# Acyl carrier protein phosphodiesterase (Pseudomonadota): a minibinder, edit by edit

Target sequence: MPNSRTLFGNFVGDFYKGRIESLAVASHIQNGVRLHRLIDSTTDRRENFLNPLLAEELGRFKGIVSDIVIDHFIAKDFNRLFGQELAQVETDILNNIVQYQSIFPQGFSSLFNWLAQNRALSHYADFDFLVERVFTGMAQRITRGEILRSAGNVLKKHYIELEILAIQEFSYTKQESLRKYLTEFNN

Starting binder: MRRGYDEYSDEDKEVINQFMIYLYQVLIEKTLLKMARASGETPEEYFRKVEEEDREILEDLRGRRRRRR

Structure prediction before any mutation:
Amino acid sequence: MPNSRTLFGNFVGDFYKGRIESLAVASHIQNGVRLHRLIDSTTDRRENFLNPLLAEELGRFKGIVSDIVIDHFIAKDFNRLFGQELAQVETDILNNIVQYQSIFPQGFSSLFNWLAQNRALSHYADFDFLVERVFTGMAQRITRGEILRSAGNVLKKHYIELEILAIQEFSYTKQESLRKYLTEFNN
Amino acid sequence: MRRGYDEYSDEDKEVINQFMIYLYQVLIEKTLLKMARASGETPEEYFRKVEEEDREILEDLRGRRRRRR
């Protein structure tokens, strides 16, 4: 099921609502959305391994900051975790998605343009990109988001511990989503 | 499941490895949508504004280069 034909639907899954069989898209896109929703069901936990540490420093923003921190360490450690170079994987993802430009779901185009223009998938590994473009950008847009200006310092202060926790959280999510996929595959 | 990774067939291992890339895609997409949601904006509004800000920064830098030349 995971292949070049399901990649687009898997990436944009949250842009489609309702029953998968009712979506007005080709069946291989529907299969991508199905895979997205399977994975998504394992990623929304009430509390992940990073939340206790981040809650003390960042309060309400612990959730979005933990997601960004996880993405940072996955990107930084990508070759070790995936056996592939992130820059090449990013190129392959973007080249696949652009082929579907004429049928992008409503609201996706600006997100895609930002990803492609900034090579954001690979630049999430860059600590300065994270601080200057992600945390600062959010702080500028969110009313009472000033605490997000300190998120980079929190990450720096606890960098090694957060890396351990992020990789543990990724391993947990991987194990759970894969178990669900293989169970459904064997039905 | 009781089965470890090394116990899967080569075809199943290839599927599992490709699945890992799709897990990565979901994690990134969810983060980007949460960034927009935290700002009270749709993804279109959030990333359109970010793109416009990037363009303005580049234009300012080009203007400074003209004055320095």

The structures and the outcomes below are all computed, so "better" or "worse" means a predicted change in binding that nobody has measured.

## Y22T + L23V + K34Y

Y22T + L23V + K34Y makes the binder bind the target far worse, by prediction, so the start remains the current lead. All three residues sit on the binder's first helix. Tyr22 packs among target Pro2, Thr6, Leu7, Asn10 and Leu35 and hydrogen-bonds there; Leu23 covers Phe170 and Lys174; Lys34 forms a salt bridge with Asp67. The new complex isn't modelled reliably enough to read replacement contacts. Losing bulk at 22 and 23 and a positive charge at 34 probably hurts, but the edits can't be separated.

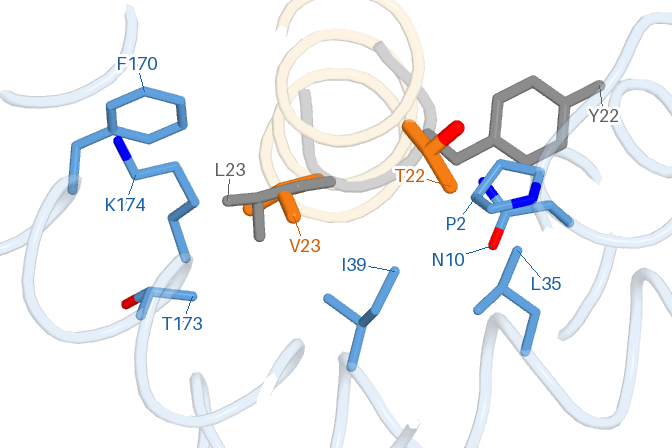
Y22T and L23V, with the old side chains in gray, the new ones in orange, and target residues including Pro2, Asn10, Leu35 and Phe170 in blue. In every panel, a dashed line is a polar contact in that particular model; only those that persist from model to model count as bonds in the text.

## F19L + L23F

Regarding the target, the F19L + L23F candidate is predicted to be a worse binder than the current lead, which stays. Phe19, on the first helix, lies against target Leu38, Ile39, Ser177, Leu178 and Tyr181. Leu19 keeps Tyr181 and picks up Pro2, but loses the rest. One turn along, Phe23 gains Ile39, Thr43 and Thr173 while holding Phe170. The extra contacts at 23 don't make up the difference, perhaps because the smaller Leu19 fills its site less well.

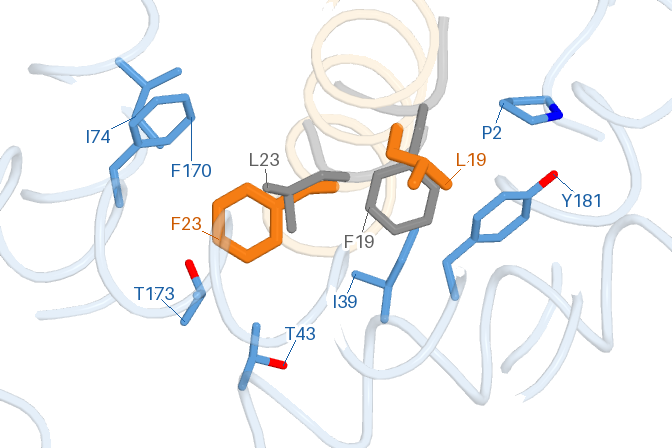
F19L and L23F beside target Pro2, Ile39, Thr43, Phe170, Thr173 and Tyr181.

## V15I + I16Q

Scored on the current lead, V15I + I16Q gets a predicted verdict of detrimental, and it isn't kept. These residues are near the start of the first helix, where Val15 packs against target Pro2 and Tyr181, and Ile16 against Leu178. Neither replacement holds a steady contact. For Gln16, a polar side chain is likely a poor match for a greasy neighbor like Leu178. Ile15 is still hydrophobic, so its loss of contact is harder to explain.

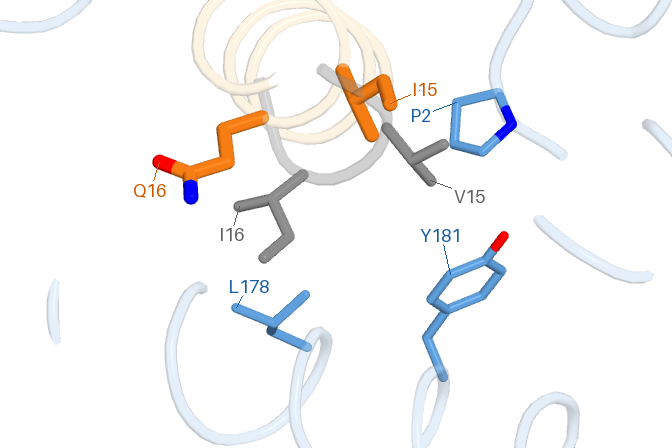
V15I and I16Q near target Pro2, Leu178 and Tyr181.

## I28F + E51Q

I28F + E51Q, set against the current lead, is predicted to outperform it, and becomes the new lead. Ile28, midway along the first helix, touches target Asp71 and Leu121. Phe28 keeps both and adds Leu115, Ala120 and Tyr124. On the second helix, Glu51 makes only light contact with the target, while Gln51 packs on Trp114 and hydrogen-bonds to Gln117. The larger aromatic ring plausibly helps fill a mostly hydrophobic site, but the two edits arrive together, so neither can claim the gain.

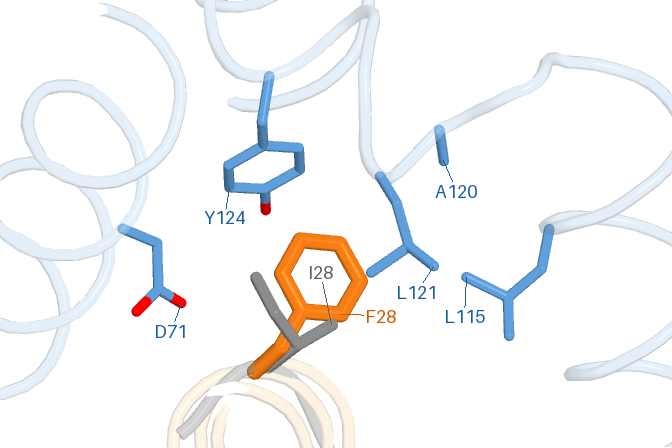
I28F among target Asp71, Leu115, Ala120, Leu121 and Tyr124.

## L27F + E41R

For L27F + E41R, the predicted effect on binding is null, and the current lead stays. On the first helix, Leu27 packs against target Thr43 and Phe170; Phe27 keeps those and reaches Ile70, Ile74 and Thr173. In the loop between the helices, Glu41 has a salt bridge with target Arg141. Arg41 can't keep it, since like charges repel, and instead hydrogen-bonds to that residue's backbone. The added contacts at 27 may offset the lost salt bridge.

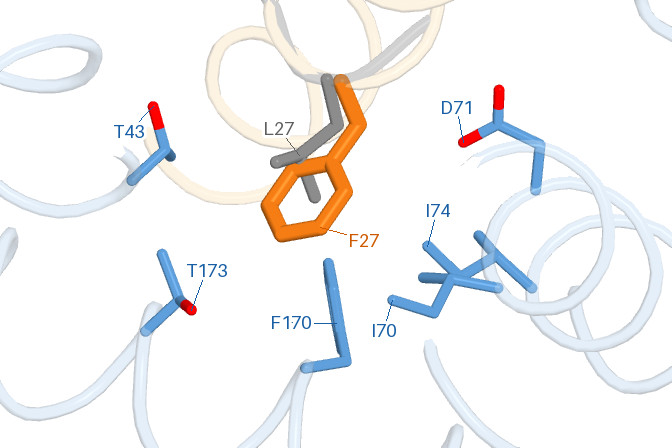
L27F with target Thr43, Ile70, Asp71, Ile74, Phe170 and Thr173.

## M20D + V26Q + I57Y

M20D + V26Q + I57Y makes the binder bind the target better, by prediction, and all three edits carry forward in the new lead. On the first helix, Met20 lies on target Phe82, Phe170 and Lys174; Asp20 gives up Phe170 but forms a salt bridge with Lys174. Val26 touches His36 and Ile39, and Gln26 keeps both while hydrogen-bonding to Asn10, Asp40 and the backbone of His36. Ile57, on the second helix, has no steady contact, whereas Tyr57 packs on Phe129, Glu132 and Arg133 and hydrogen-bonds to Glu132 and the backbone of Asp128. Each swap puts a polar group where the target offers a polar or charged partner, a likely reason for the gain, though their shares are unknown.

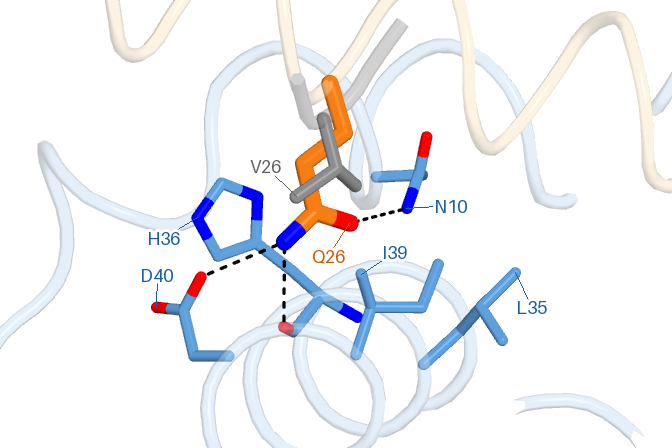
V26Q facing target Asn10, Leu35, His36, Ile39 and Asp40.

## E14K + P43G

Regarding the target, the E14K + P43G candidate is predicted to be a worse binder than the current lead, and is dropped. Glu14, early in the first helix, only brushes target Met1 and Ser4; Lys14 packs on Ser4. Pro43, at the start of the second helix, sits against target Phe15, and Gly43 loses that contact. Glycine has no side chain to offer Phe15, which may be part of the cost, but the pair isn't split.

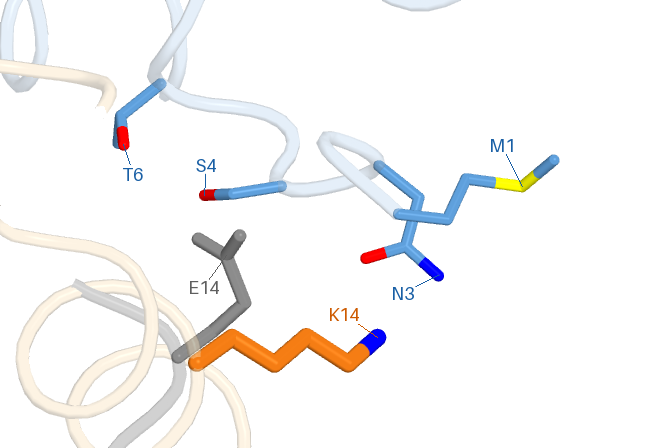
E14K near target Met1, Asn3, Ser4 and Thr6.

## R3K + F28M

Scored on the current lead, R3K + F28M gets a predicted verdict of inconsequential, so the lead is unchanged. Residue 3, in the binder's leading loop, touches target Asn186 only lightly as either Arg or Lys. Phe28 packs on target Asp71, Trp114, Leu115, Ala120, Leu121 and Tyr124, and Met28 keeps just Asp71, Leu121 and Tyr124. Methionine is also large and hydrophobic, which may be why the smaller set of contacts suffices.

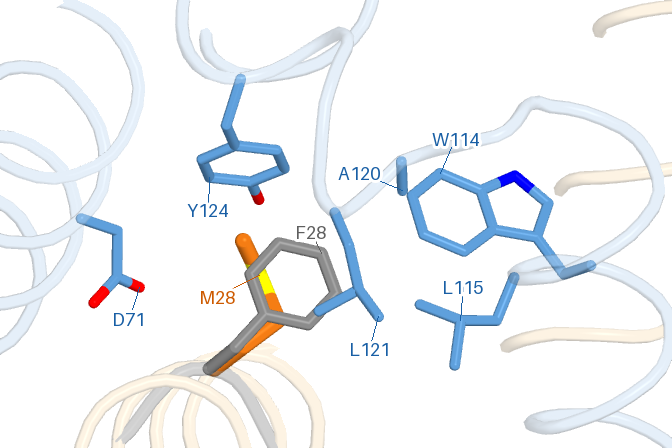
F28M with target Asp71, Trp114, Leu115, Ala120, Leu121 and Tyr124.

## Y24F + R65V

Y24F + R65V, set against the current lead, is predicted to match it, and isn't adopted. Tyr24, on the first helix, packs among target Ile74, Phe78, Leu86, Leu121 and Phe170 and hydrogen-bonds to the backbone of Leu121. Phe24 loses the hydrogen bond but keeps all of that packing and adds Ala75. Near the end of the second helix, Arg65 gives up salt bridges with Asp126 and Asp128 when it becomes Val. The aromatic ring seems to be what counts at 24; the contacts don't show why losing Arg65 costs so little.

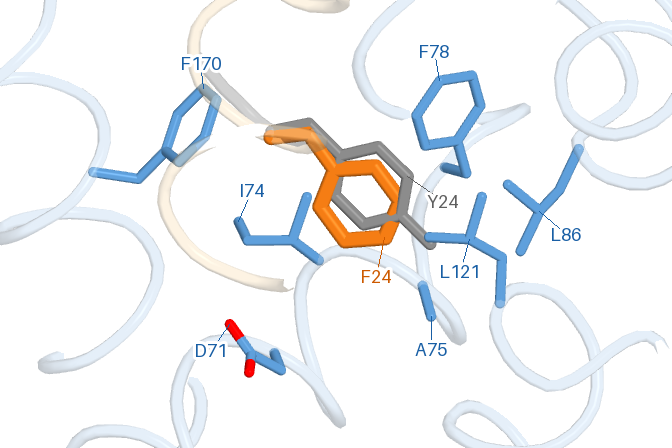
Y24F among target Asp71, Ile74, Ala75, Phe78, Leu86, Leu121 and Phe170.

## F19Y + Q26N + E29L

For F19Y + Q26N + E29L, the predicted effect on binding is null, and the current lead stays. All three are on the first helix. Tyr19 loses target Leu35 and Ile39 but keeps Lys174, Ser177 and Leu178, and gains a hydrogen bond to Ser177. Asn26 loses its hydrogen bonds to Asn10 and Asp40 but still bonds to His36. Glu29 packs on Phe11 with its negative charge close to Asp14; Leu29 removes that clash of charge and adds Leu111. Gains and losses plausibly balance.

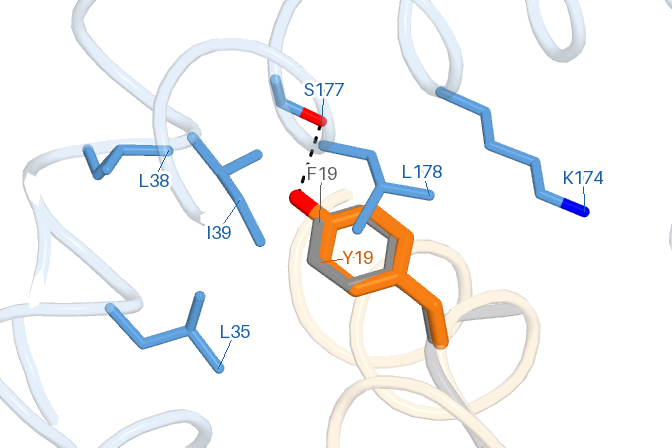
F19Y with target Leu35, Leu38, Ile39, Lys174, Ser177 and Leu178.

## L58M + L61E

L58M + L61E makes the binder bind the target no differently, by prediction, and the lead holds. On the second helix, Leu58 packs on target Asn118, His123 and Phe129, while Met58 has only slight contact with Arg133. Leu61 hardly meets the target; Glu61 lies near Glu132, a like charge. Both changes look unfavorable on paper, and the contacts don't explain the even result.

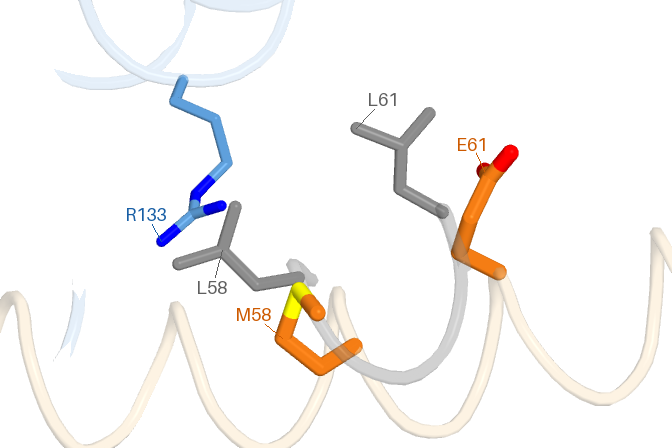
L58M and L61E, with the old binder laid onto the new pose and target Arg133 drawn.

## L27M + E29L + S39A

Regarding the target, the L27M + E29L + S39A candidate is predicted to be about as good a binder as the current lead, which stays. Leu27 packs on target Phe170, and Met27 adds Ile70. Leu29 again replaces a charge near Asp14 with contact to Phe11 and Leu111. Ser39, at the end of the first helix, grazes Arg141 and Ile142, and Ala39 packs on Arg141. These are modest swaps of one small or hydrophobic contact for another, which fits the flat outcome.

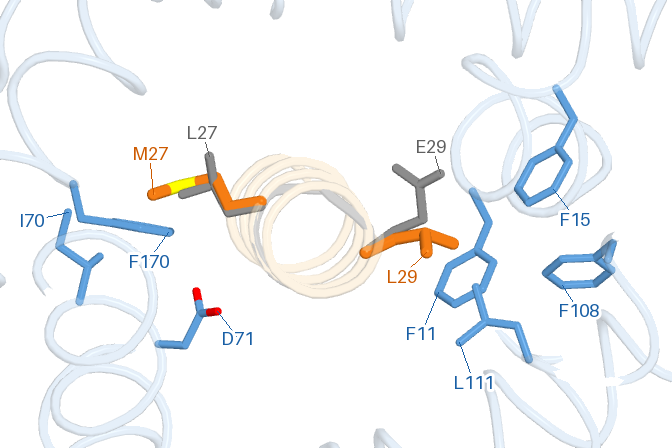
E29L and L27M with target Phe11, Phe15, Ile70, Asp71, Phe108, Leu111 and Phe170.

## Y22I + Y24F

Scored on the current lead, Y22I + Y24F gets a predicted verdict of inconsequential, so nothing changes. Tyr22 packs on target Met1, Thr6, Leu7, Asn10 and Leu35 and hydrogen-bonds to Ser4 and Thr6; Ile22 keeps only Leu35. Phe24 behaves as before, losing the hydrogen bond to the backbone of Leu121 but not the packing. Position 22 apparently tolerates a hydrophobic residue without the hydroxyl, although so much lost contact might be expected to cost something.

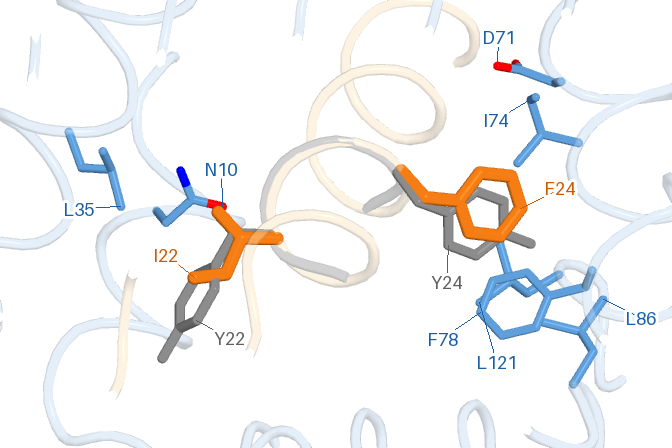
Y24F and Y22I near target Asn10, Leu35, Asp71, Ile74, Phe78, Leu86 and Leu121.

## Q25L + R55N

Q25L + R55N, set against the current lead, is predicted to match it, and isn't carried forward. On the first helix, Gln25 hydrogen-bonds to target Asn10 and the backbone of Leu7, and packs on Leu7 and Phe11. Leu25 drops the hydrogen bonds and packs on Phe11, Ile93 and Leu121. Arg55, on the second helix, barely meets Asn118, and Asn55 makes no steady contact. At 25, hydrophobic packing may stand in for the lost hydrogen bonds.

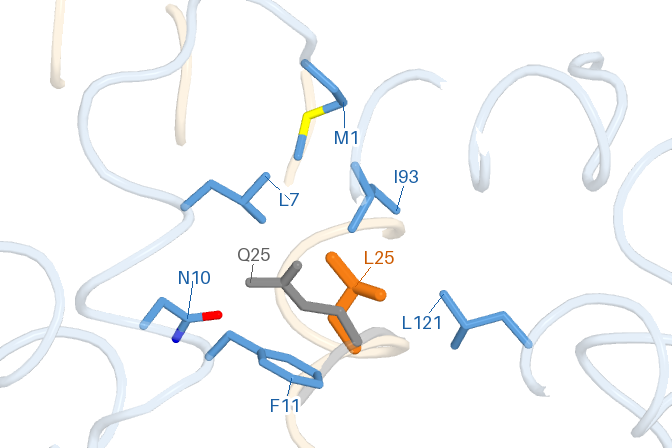
Q25L with target Met1, Leu7, Asn10, Phe11, Ile93 and Leu121.

## Q18L + Y22D + R55S

For Q18L + Y22D + R55S, the predicted effect on binding is strongly unfavorable, far below the current lead. Gln18, on the first helix, packs on target Met1 and hydrogen-bonds to Gln84. Asp22 replaces Tyr22's broad contacts with a negative charge near Asp14 and Asp40. Ser55 loses only a slight touch. The binder also settles in a different pose, with Leu18 now against Trp114, so contacts can't be compared one for one. Repulsion between like charges at 22 is a plausible contributor, not an isolated cause.

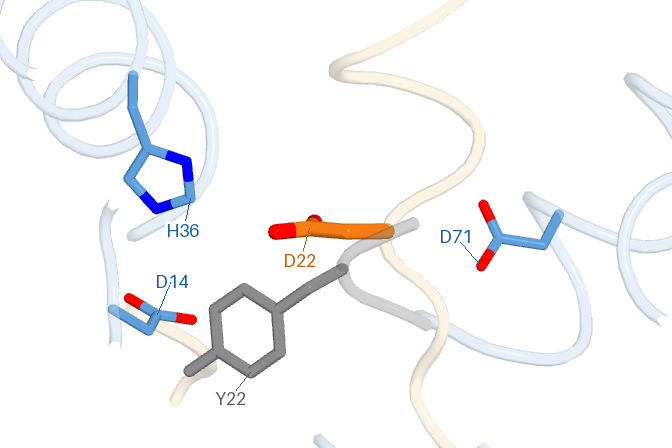
Y22D, with the old binder laid onto the new pose and target Asp14, His36 and Asp71 drawn.

## L32W + A38M + F47W

L32W + A38M + F47W makes the binder bind the target no differently, by prediction, and the lead stands. On the first helix, Leu32 packs on target Leu111 and Trp114; Trp32 adds Leu115, Ala120 and Tyr124 among others, with a hydrogen bond to Tyr124. Met38 extends contact from Ile142 to Phe61 and Ile64. On the second helix, Trp47 keeps Phe47's contacts with Ser110, Leu111 and Trp114. Phe28 gives up Leu115, so some of the new contact may simply replace old.

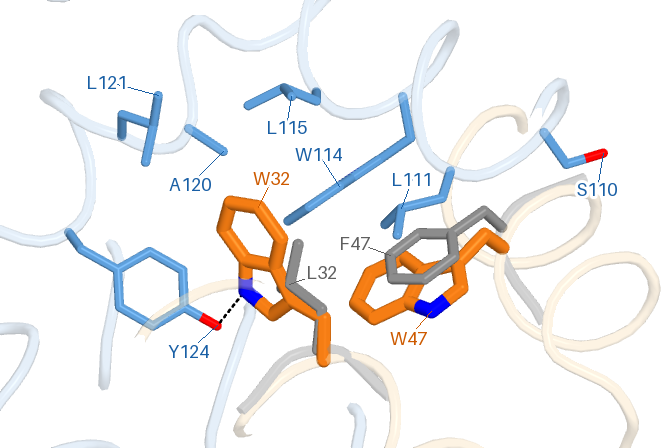
L32W and F47W with target Ser110, Leu111, Trp114, Leu115, Ala120, Leu121 and Tyr124.

## The best design

The best candidate is the starting design plus I28F + E51Q + M20D + V26Q + I57Y, and it is predicted to bind far better than the start.

Final binder: MRRGYDEYSDEDKEVINQFDIYLYQQLFEKTLLKMARASGETPEEYFRKVQEEDREYLEDLRGRRRRRR

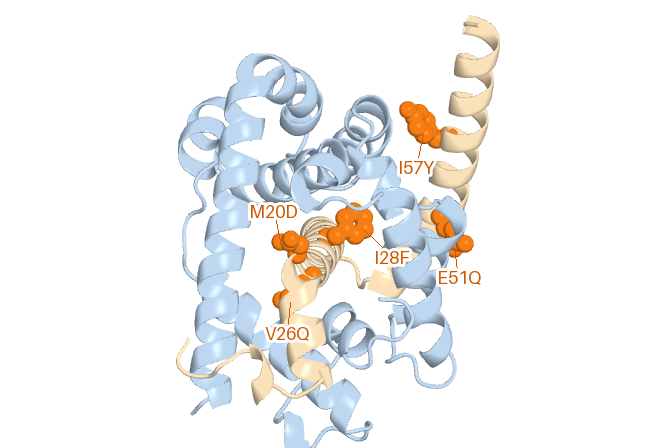
The whole final complex, target in pale blue and binder in pale orange, with the side chains that differ from the start as orange spheres.

## What this target wants from a binder

The predictions favor a first helix that carries most of the interface. Position 28 wants a large hydrophobic side chain: Phe arrives with a gain, and Met holds it. Position 24 wants an aromatic ring, with or without the hydroxyl. Position 19 looks best aromatic, since Tyr matches Phe, while Leu appears only in a weaker pair. Position 27 accepts Leu, Met or Phe.

Polar groups pay where they have partners. Asp20 opposite target Lys174, Gln26 near Asn10, His36 and Asp40, and Tyr57 on the second helix near Glu132 all come with one gain, shared among them. Gln51, facing Gln117, shares another with Phe28.

Position 22 takes Tyr or Ile; Thr and Asp both appear in candidates predicted to be far worse, so small polar or acidic residues are a risk there. It also seems wise to keep Ile16 hydrophobic, Pro43 against Phe15 and Lys34 opposite Asp67, though each was tested only in company. Positions 25 and 29 are more forgiving, accepting Leu in place of a polar or charged residue. Finally, more contact is no guarantee: larger side chains at 27 and 32 bring plenty of it with no predicted gain.